User: How does a small helical protein grip a surface where greasy side chains, which favor burial, lie beside charged ones, which need water or a partner? My target is an SCP2 domain-containing protein from a Candidatus Lokiarchaeota archaeon.

Target: MMIDSNRISVILQSLESTDEQFKASINKIMKIGLEIANNSEDFIDEMACYDDFICHVYVKDLDFNLWIHHEHKRLSFNTNYYEEHSNDIRIVHFILKKDILKKIIHRKMSASEAYMKGFIDIEGNIADAMMIKNMLQYFFKLLARVVLN

Starting minibinder: MSPKERKEQKLAELVAYYERYSRGEVGIDEILAFLDRLLAGFPKLLEVLAEVKEAVAGMDEAGQKKMMDRAAVYINDKINQ

Backbone model:
């Protein structure tokens, strides 16, 4: 099914709604975005330049978890409450509140600004956090290109 | 090499070198010297780096790491813009 830019815009607007609608909107954004990324030859080639990792986003006032996995040039996600991981996996936890995540998604605040101000806690290796952010920024740039075309 | 490829190379170098610093394989003087070289062509970030150098000079190792973590995340973000 072709991805419609109007669907993404509608989903972004629903982030302003109830907490349950916010969680549902994050699920939809991730599902659509990962389908695009995992079927993009350019994105797959870019991912070959990055190590495998796990990016955990914890929205602490909602007790909501987003686990993003990069494995063998593919992204996947889940919203399980908990995941067990070996010590061999590069994993970073980004801990923040709903309103901060909304500001970052809407580009009203950068993630680095939020970290400097203490609105994001990072647990894990900071070099890994920078790698993950660089990769995810490329993912979001890919989504923006598809929407405009 | 295109501007995009040069930027991506700088980001990869930053991440890799910072991992070595985080593991204790290089010290504060080495990471600061590396950042001076990396940020050639970013005069505003070199000003930020100068302020970081001044701040860390009076800190213990734990304070230096906290300041460097904040600086590295900021620099990484600004290069990536």
């Amino acid at each position: 099914m072709m991805i419609d830019s109007n669907r993404i815009s509608v989903i972004l607007q629903s982030l302003e709604s109830t907490d349950e609608q916010f969680k549902a909107s994050i699920n939809k954004i991730m599902k659509i975005g990962l389908e695009i990324a995992n079927n993009s030859e350019d994105f797959i080639d870019e991912m070959a330049c990055y190590d495998d990792f796990i990016c955990h986003v914890y929205v602490k006032d909602l007790d909501f978890n987003l686990w993003i996995h990069h494995e063998h040039k593919r992204l996947s996600f889940n919203t399980n409450y908990y995941e067990e991981h070996s010590n061999d996996i590069r994993i970073v936890h980004f801990i923040l509140k709903k309103d901060i995540l909304k500001k970052i998604i809407h580009r009203k605040m950068s993630a680095s600004e939020a970290y400097m101000k203490g609105f994001i806690d990072i647990e894990g290796n900071i070099a890994d956090a920078m790698m993950i952010k660089n990769m995810l920024q490329y993912f979001f740039k890919l989504l923006a290109r598809v929407v405009l075309n | 090499m295109s501007p995009k490829e040069r930027k991506e190379q700088k980001l990869a170098e930053l991440v890799a070198y910072y991992e070595r610093y985080s593991r204790g394989e290089v010290g504060i003087d080495e990471i600061l010297a590396f950042l001076d070289r990396l940020l050639a062509g970013f005069p505003k970030l070199l000003e930020v780096l100068a302020e970081v150098k001044e701040a860390v000079a009076g800190m213990d190792e734990a304070g230096q790491k906290k300041m460097m973590d904040r600086a590295a995340v900021y620099i990484n973000d600004k290069i990536n813009q």

Expert: It must cover the nonpolar patches without stranding charges, here using its first and fourth helices. All structures and binding changes discussed are computed, with none measured at the bench.

User: Binder Tyr18 touches target Ile126 and Met130, Glu19 pairs with target Arg90, Val73 meets target Ser112 and Tyr115, and Asp77 bonds to target Ser112 and Lys133. What's p.Tyr18Ala/p.Glu19Gln/p.Val73Arg/p.Asp77Asn likely to do to binding?

Expert: Likely diminish it. No reliable pose emerges, but losing a ring and both salt bridges could be costly.

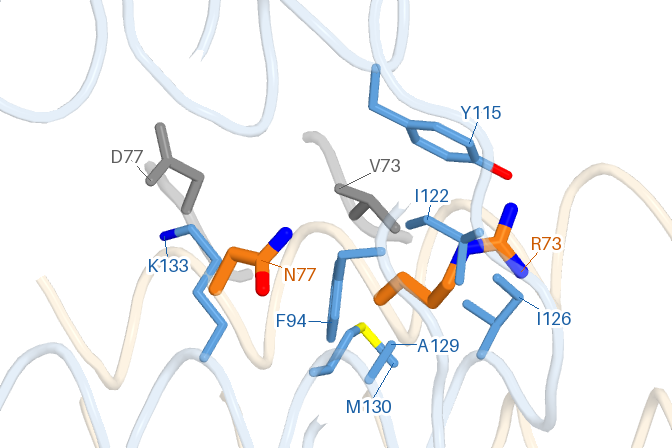
p.Val73Arg/p.Asp77Asn overlaid on the earlier pose near target Tyr115 and Lys133, with old side chains gray, new ones orange and target residues blue. Here and below, any dashes link polar atoms that lie close in one sampled model; the text counts only contacts that most of the models share.

User: Binder Asn76 touches target Met130 and hydrogen-bonds to Asn134. Does p.Val73Glu/p.Asn76His improve affinity?

Expert: No, predicted affinity drops, and placement is uncertain. Glutamate may resist burial beside target Tyr115.

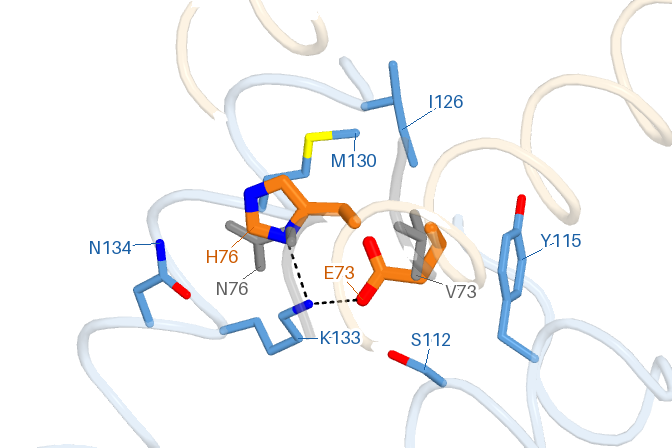
p.Val73Glu/p.Asn76His near target Tyr115 and Met130.

User: Binder Asp69 rests against target Ile126. Would p.Tyr18Trp/p.Asp69Leu/p.Asn76His disrupt binding?

Expert: Yes, modelled binding suffers. Tryptophan might crowd the interface, though no dependable structure shows this.

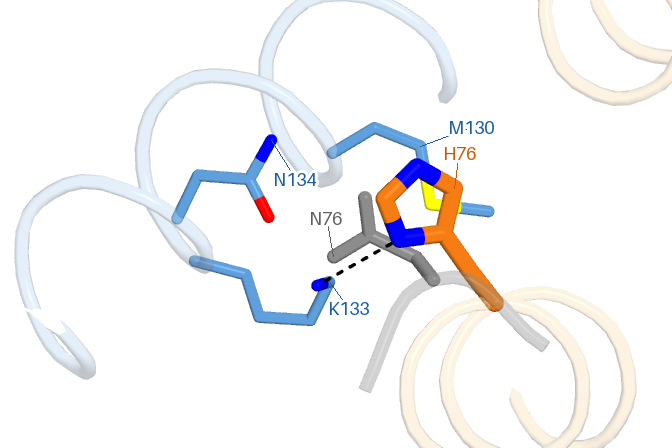
p.Asn76His near target Met130 and Asn134.

User: Binder Glu8 lies near target Glu46, and Ala72 touches target Met130. After p.Glu8Arg/p.Asp69Tyr/p.Ala72His/p.Val73Thr, does the binder attach better?

Expert: No, less well in prediction, with no settled pose. Any relief of charge repulsion may be outweighed by more polar side chains at 72 and 73.

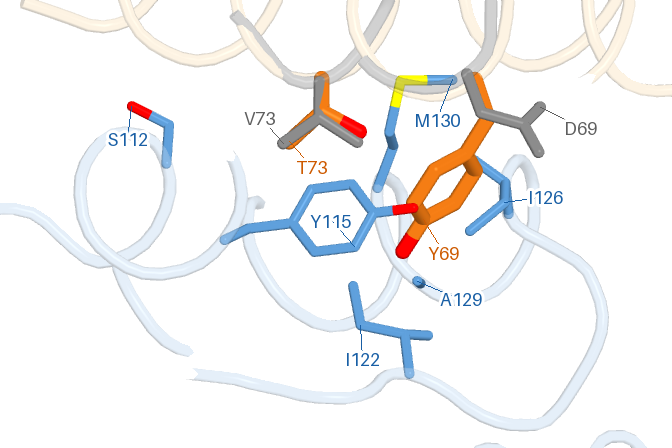
p.Asp69Tyr/p.Val73Thr overlaid on the earlier pose near target Tyr115 and Ile126.

User: Is p.Asp69Phe/p.Val73Ile, at those contacts with target Ile126, Ser112 and Tyr115, expected to increase affinity?

Expert: Yes, an increase is expected, making this the incumbent, the best so far. The pose shifts: Phe69 covers target Ile122, Ile126 and Ala129, while Ile73 reaches target Tyr115, Ala129, Met130 and Lys133. Binder Arg70 gains a salt bridge to target Asp121. Greater nonpolar burial probably helps, though neither mutation is isolated.

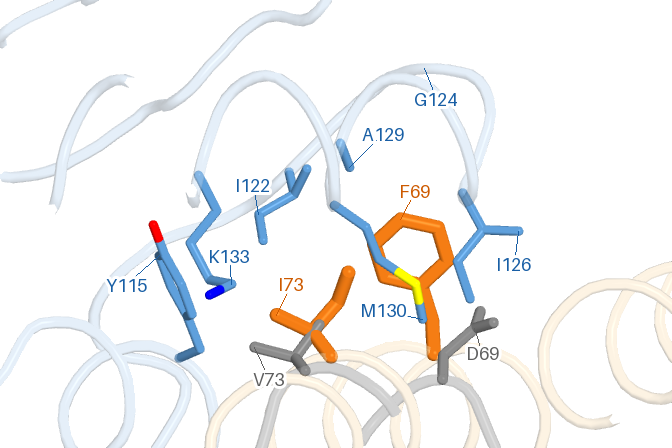
p.Asp69Phe/p.Val73Ile near target Tyr115, Ile122 and Ile126.

User: Besides that bridge, Arg70 touches target Tyr115 and Gly118. Binder Leu14 meets target Met130, while Glu19 and Ala71 only graze the target. What's p.Leu14Gln/p.Glu19Arg/p.Arg70Ser/p.Ala71Thr likely to do?

Expert: Likely diminish binding sharply, leaving the pose unresolved. Serine cannot replace arginine's reach or charge, which may contribute.

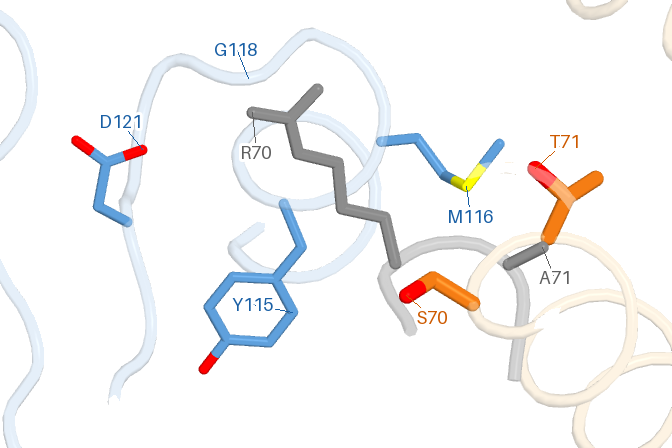
p.Arg70Ser/p.Ala71Thr overlaid on the earlier pose near target Tyr115 and Asp121.

User: Binder Tyr18 and Phe69 both contact target Ile126. Does p.Tyr18Phe/p.Phe69Asp improve affinity?

Expert: No, computed affinity drops steeply, without a trustworthy pose. Removing the ring at 69 may uncover nonpolar surface, though Tyr18's hydroxyl goes too.

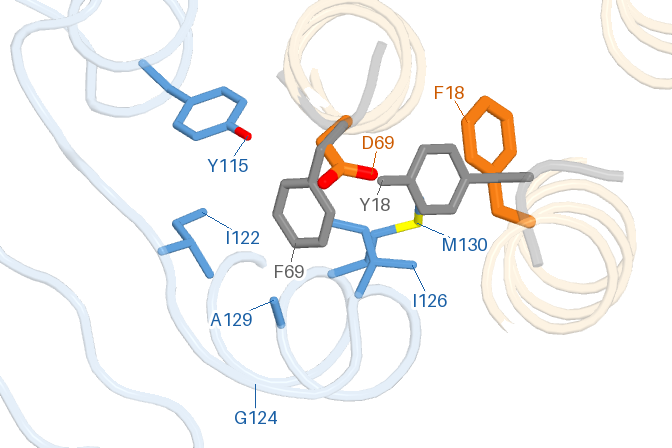
p.Tyr18Phe/p.Phe69Asp near target Ile122 and Ile126.

User: Binder Val15 touches target Ala127 and Met130, Tyr74 touches target Ser112 and Met116, and Gln81 has no lasting contact. Would p.Val15Ile/p.Arg70Lys/p.Tyr74Phe/p.Gln81Arg disrupt binding?

Expert: Yes, predicted binding weakens and the docking becomes doubtful. These are mostly conservative swaps, and the contacts don't single out a cause.

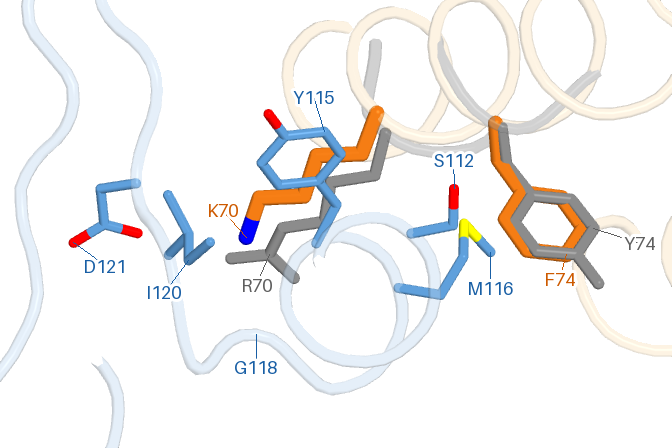
p.Arg70Lys/p.Tyr74Phe near target Met116 and Asp121.

User: Binder Met67 brushes target Met116, and Asn76 still meets target Met130. After p.Met67Lys/p.Phe69Asp/p.Asn76His, does it attach better?

Expert: No, it is predicted to attach less well, in no clear orientation. Lost packing from Phe69 may again matter.

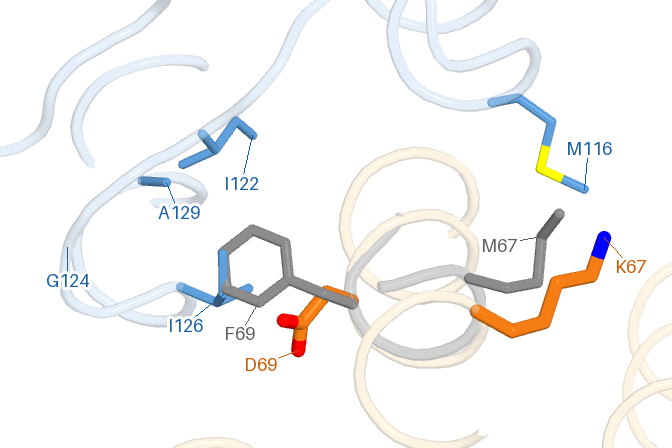
p.Met67Lys/p.Phe69Asp near target Met116 and Ile126.

User: Is p.Phe69Tyr/p.Arg70Trp/p.Ala71Leu, on the stretch facing target Ile122, Asp121 and Met116, expected to increase affinity?

Expert: No, a large decrease is expected. The pose is unreliable, but added bulk and the lost salt bridge are plausible causes.

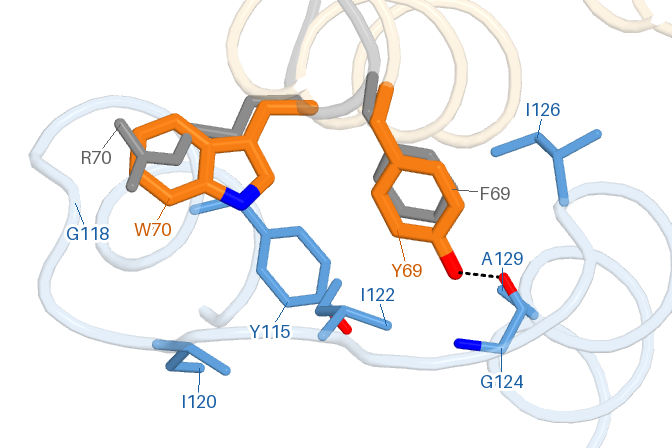
p.Phe69Tyr/p.Arg70Trp near target Tyr115 and Ile122.

User: Binder Ile73 sits among target Tyr115, Ala129, Met130 and Lys133. What's p.Phe69Asp/p.Ile73Phe likely to do?

Expert: Likely diminish binding, with no convincing pose. Moving the ring one helical turn apparently doesn't suffice here.

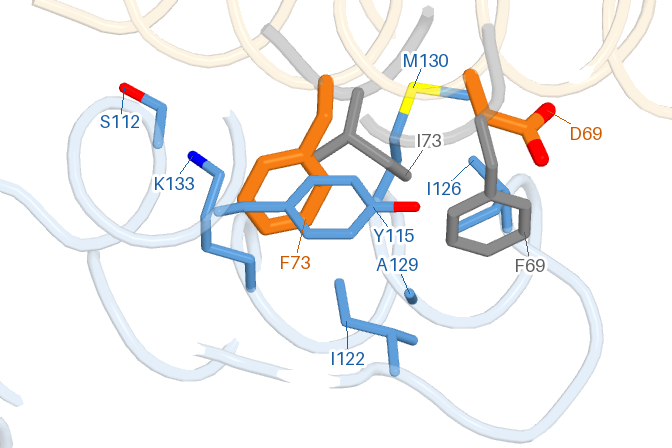
p.Phe69Asp/p.Ile73Phe near target Tyr115 and Ile126.

User: Does p.Phe69Asp/p.Ile73Phe/p.Asn76His, which also changes the neighbor of target Met130, improve affinity?

Expert: Yes, predicted affinity improves, giving a new incumbent. Phe73 keeps isoleucine's partners and adds target Phe94, Ser112 and Ile122, apparently filling a pocket. Asp69 retains only target Ile126, and Arg70 loses its bridge. His76 alone separates this from the previous mutant, so it matters here, although it touches target Met130 just as asparagine does. Since earlier His76 mutants fare worse, it may need Phe73 alongside.

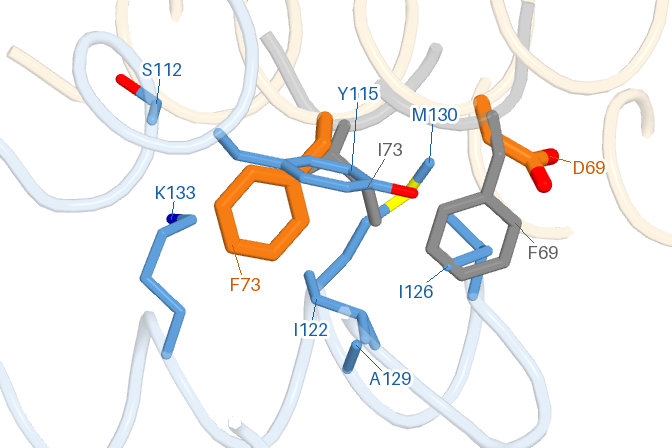
p.Phe69Asp/p.Ile73Phe near target Tyr115, Ile122 and Met130.

User: Binder Asp77 hydrogen-bonds to target Ser112 and Gln137 and pairs with Lys133; binder Ala33, Asp36 and Val48 make no steady contact. Would p.Ala33Glu/p.Asp36Glu/p.Val48Met/p.Asp77Ala disrupt binding?

Expert: Yes, severely, in a prediction lacking a firm pose. Erasing Asp77's polar network is the likeliest cause, though the others could disturb folding.

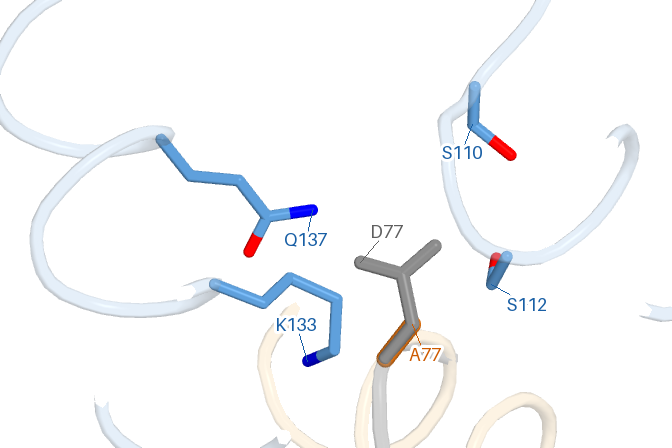
p.Asp77Ala near target Ser112, Lys133 and Gln137.

User: Binder Arg70 now lies on target Tyr115 and Met116, and Ala72 skims target Met130. After p.Asp69Glu/p.Arg70His/p.Ala72Ser/p.Phe73Leu, does it attach better?

Expert: No, far less well in the model, with uncertain geometry. Leucine may underfill Phe73's pocket.

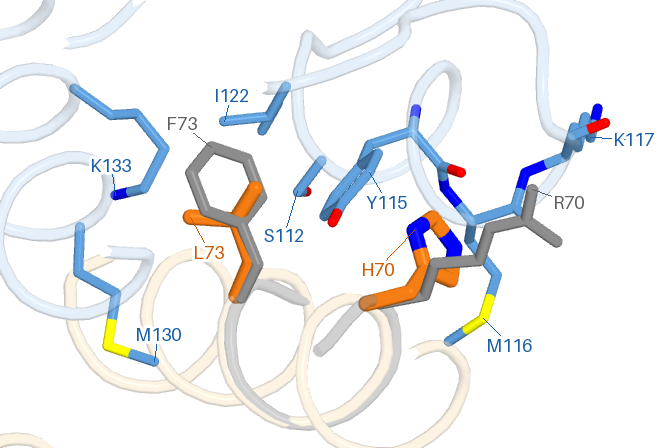
p.Arg70His/p.Phe73Leu overlaid on the earlier pose near target Tyr115 and Met116.

User: Binder Tyr18 covers target Ile126 and Met130, and Lys78 grazes target Ser110 and Ser112. Is p.Tyr18Leu/p.Phe73Ile/p.Asp77Glu/p.Lys78Tyr expected to increase affinity?

Expert: No, a steep decrease is expected, with no secure placement. Both buried-ring positions lose bulk, and the longer glutamate may miss aspartate's partners.

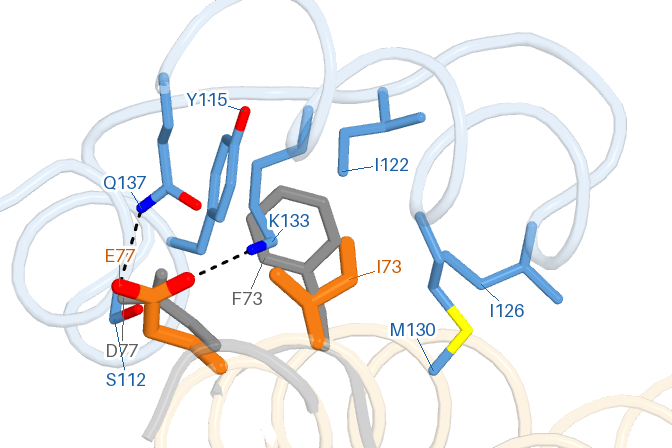
p.Phe73Ile/p.Asp77Glu near target Tyr115 and Lys133.

User: What's p.Asp69Ala/p.Phe73Gln/p.Asp77Tyr likely to do, given their contacts with target Ile126, Tyr115 and Lys133, respectively?

Expert: Likely diminish binding greatly. No pose is dependable, but a polar amide in the pocket and an uncharged residue at 77 both seem mismatched.

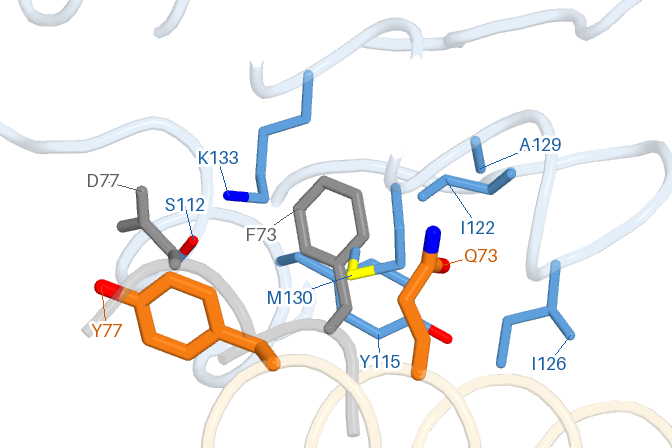
p.Phe73Gln/p.Asp77Tyr near target Tyr115 and Lys133.

User: Binder Tyr74 lies against target Ser112, Glu113 and Met116, and Asn80 hydrogen-bonds to target Asn134. Does p.Phe73Leu/p.Tyr74Asp/p.Asn80Gln improve affinity?

Expert: No, predicted affinity plunges and the arrangement is unclear. Neighboring rings disappear, and Asp74 could repel target Glu113.

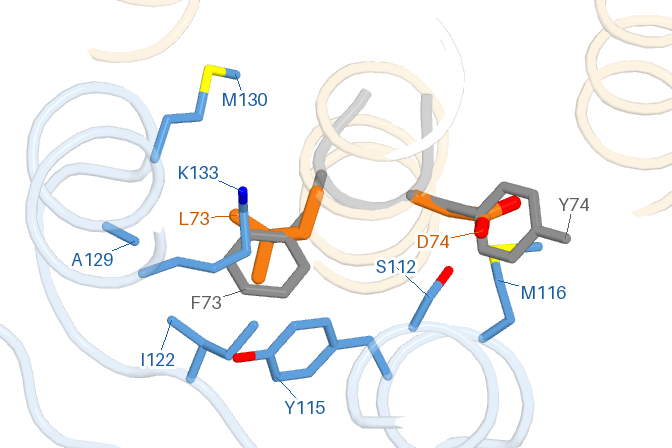
p.Phe73Leu/p.Tyr74Asp near target Tyr115 and Met116.

User: Would p.Asp69Phe/p.Arg70Lys/p.Ala72Met/p.Lys78Arg, bordering target Ile126, Met116, Met130 and Ser110, disrupt binding?

Expert: Yes, modelled binding falls heavily, without a credible pose. Phe69 suits the design carrying Ile73, but might compete with Phe73 for target Ile122. Met72 could also crowd the site.

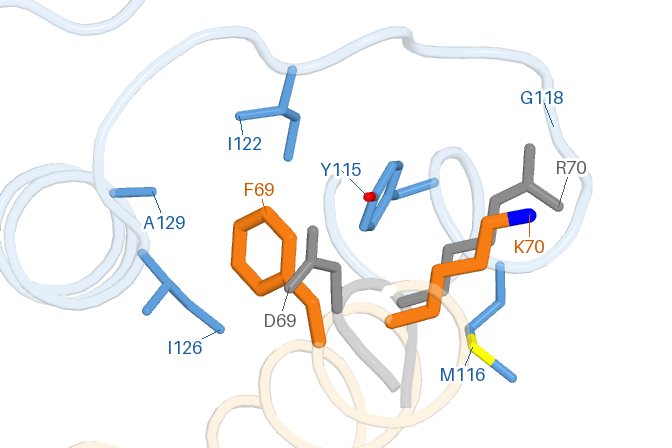
p.Asp69Phe/p.Arg70Lys near target Tyr115 and Ile122.

User: Binder Leu11 in the first helix, Phe42 in a loop, Glu54 in the third helix and Lys65 in the fourth have no persistent target contacts. After p.Leu11Ala/p.Phe42Met/p.Glu54Lys/p.Lys65Ala, does it attach better?

Expert: Yes, far better by prediction, so this becomes the incumbent. The replacements make no steady contacts either. Binder Lys78 gains a hydrogen bond to target Ser110, and Glu19 no longer sits near the like-charged target Asp128, but Asn80 loses its hydrogen bond. That hardly explains so large a gain; the helices may settle differently.

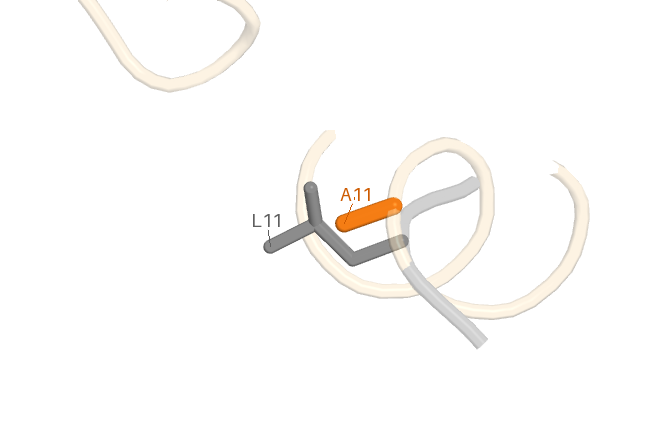
p.Leu11Ala, with no target residue close enough to draw.

User: Which design is best overall?

Expert: That last mutant, with a confidently modelled interface and far better predicted binding than the start. It carries p.Leu11Ala/p.Phe42Met/p.Glu54Lys/p.Lys65Ala/p.Val73Phe/p.Asn76His.

Final design: MSPKERKEQKAAELVAYYERYSRGEVGIDEILAFLDRLLAGMPKLLEVLAEVKKAVAGMDEAGQAKMMDRAAFYIHDKINQ

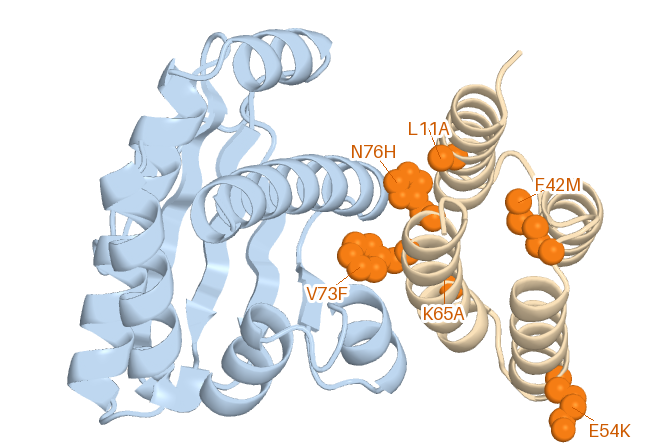
The final complex, with target pale blue, binder pale orange and side chains differing from the start as orange spheres.

User: What does this target want from a binder?

Expert: The predictions favor phenylalanine at binder 73, nestled among target Phe94, Tyr115, Ile122 and Met130, together with histidine at 76. Around it, binder Tyr18 covers target Ile126, Ala127 and Met130, while Arg70's long side chain and Tyr74's ring cover target Met116. At the polar edge, they favor a short acid at 77 for target Ser112, Lys133 and Gln137, and lysine at 78 for target Ser110 and Glu113.

They disfavor smaller or polar replacements for Phe73, losing Asp77's charge, an acid at 74, and extra bulk at 69 and 72 once Phe73 is present. Because mutations always arrive in groups, most of these preferences remain inferences.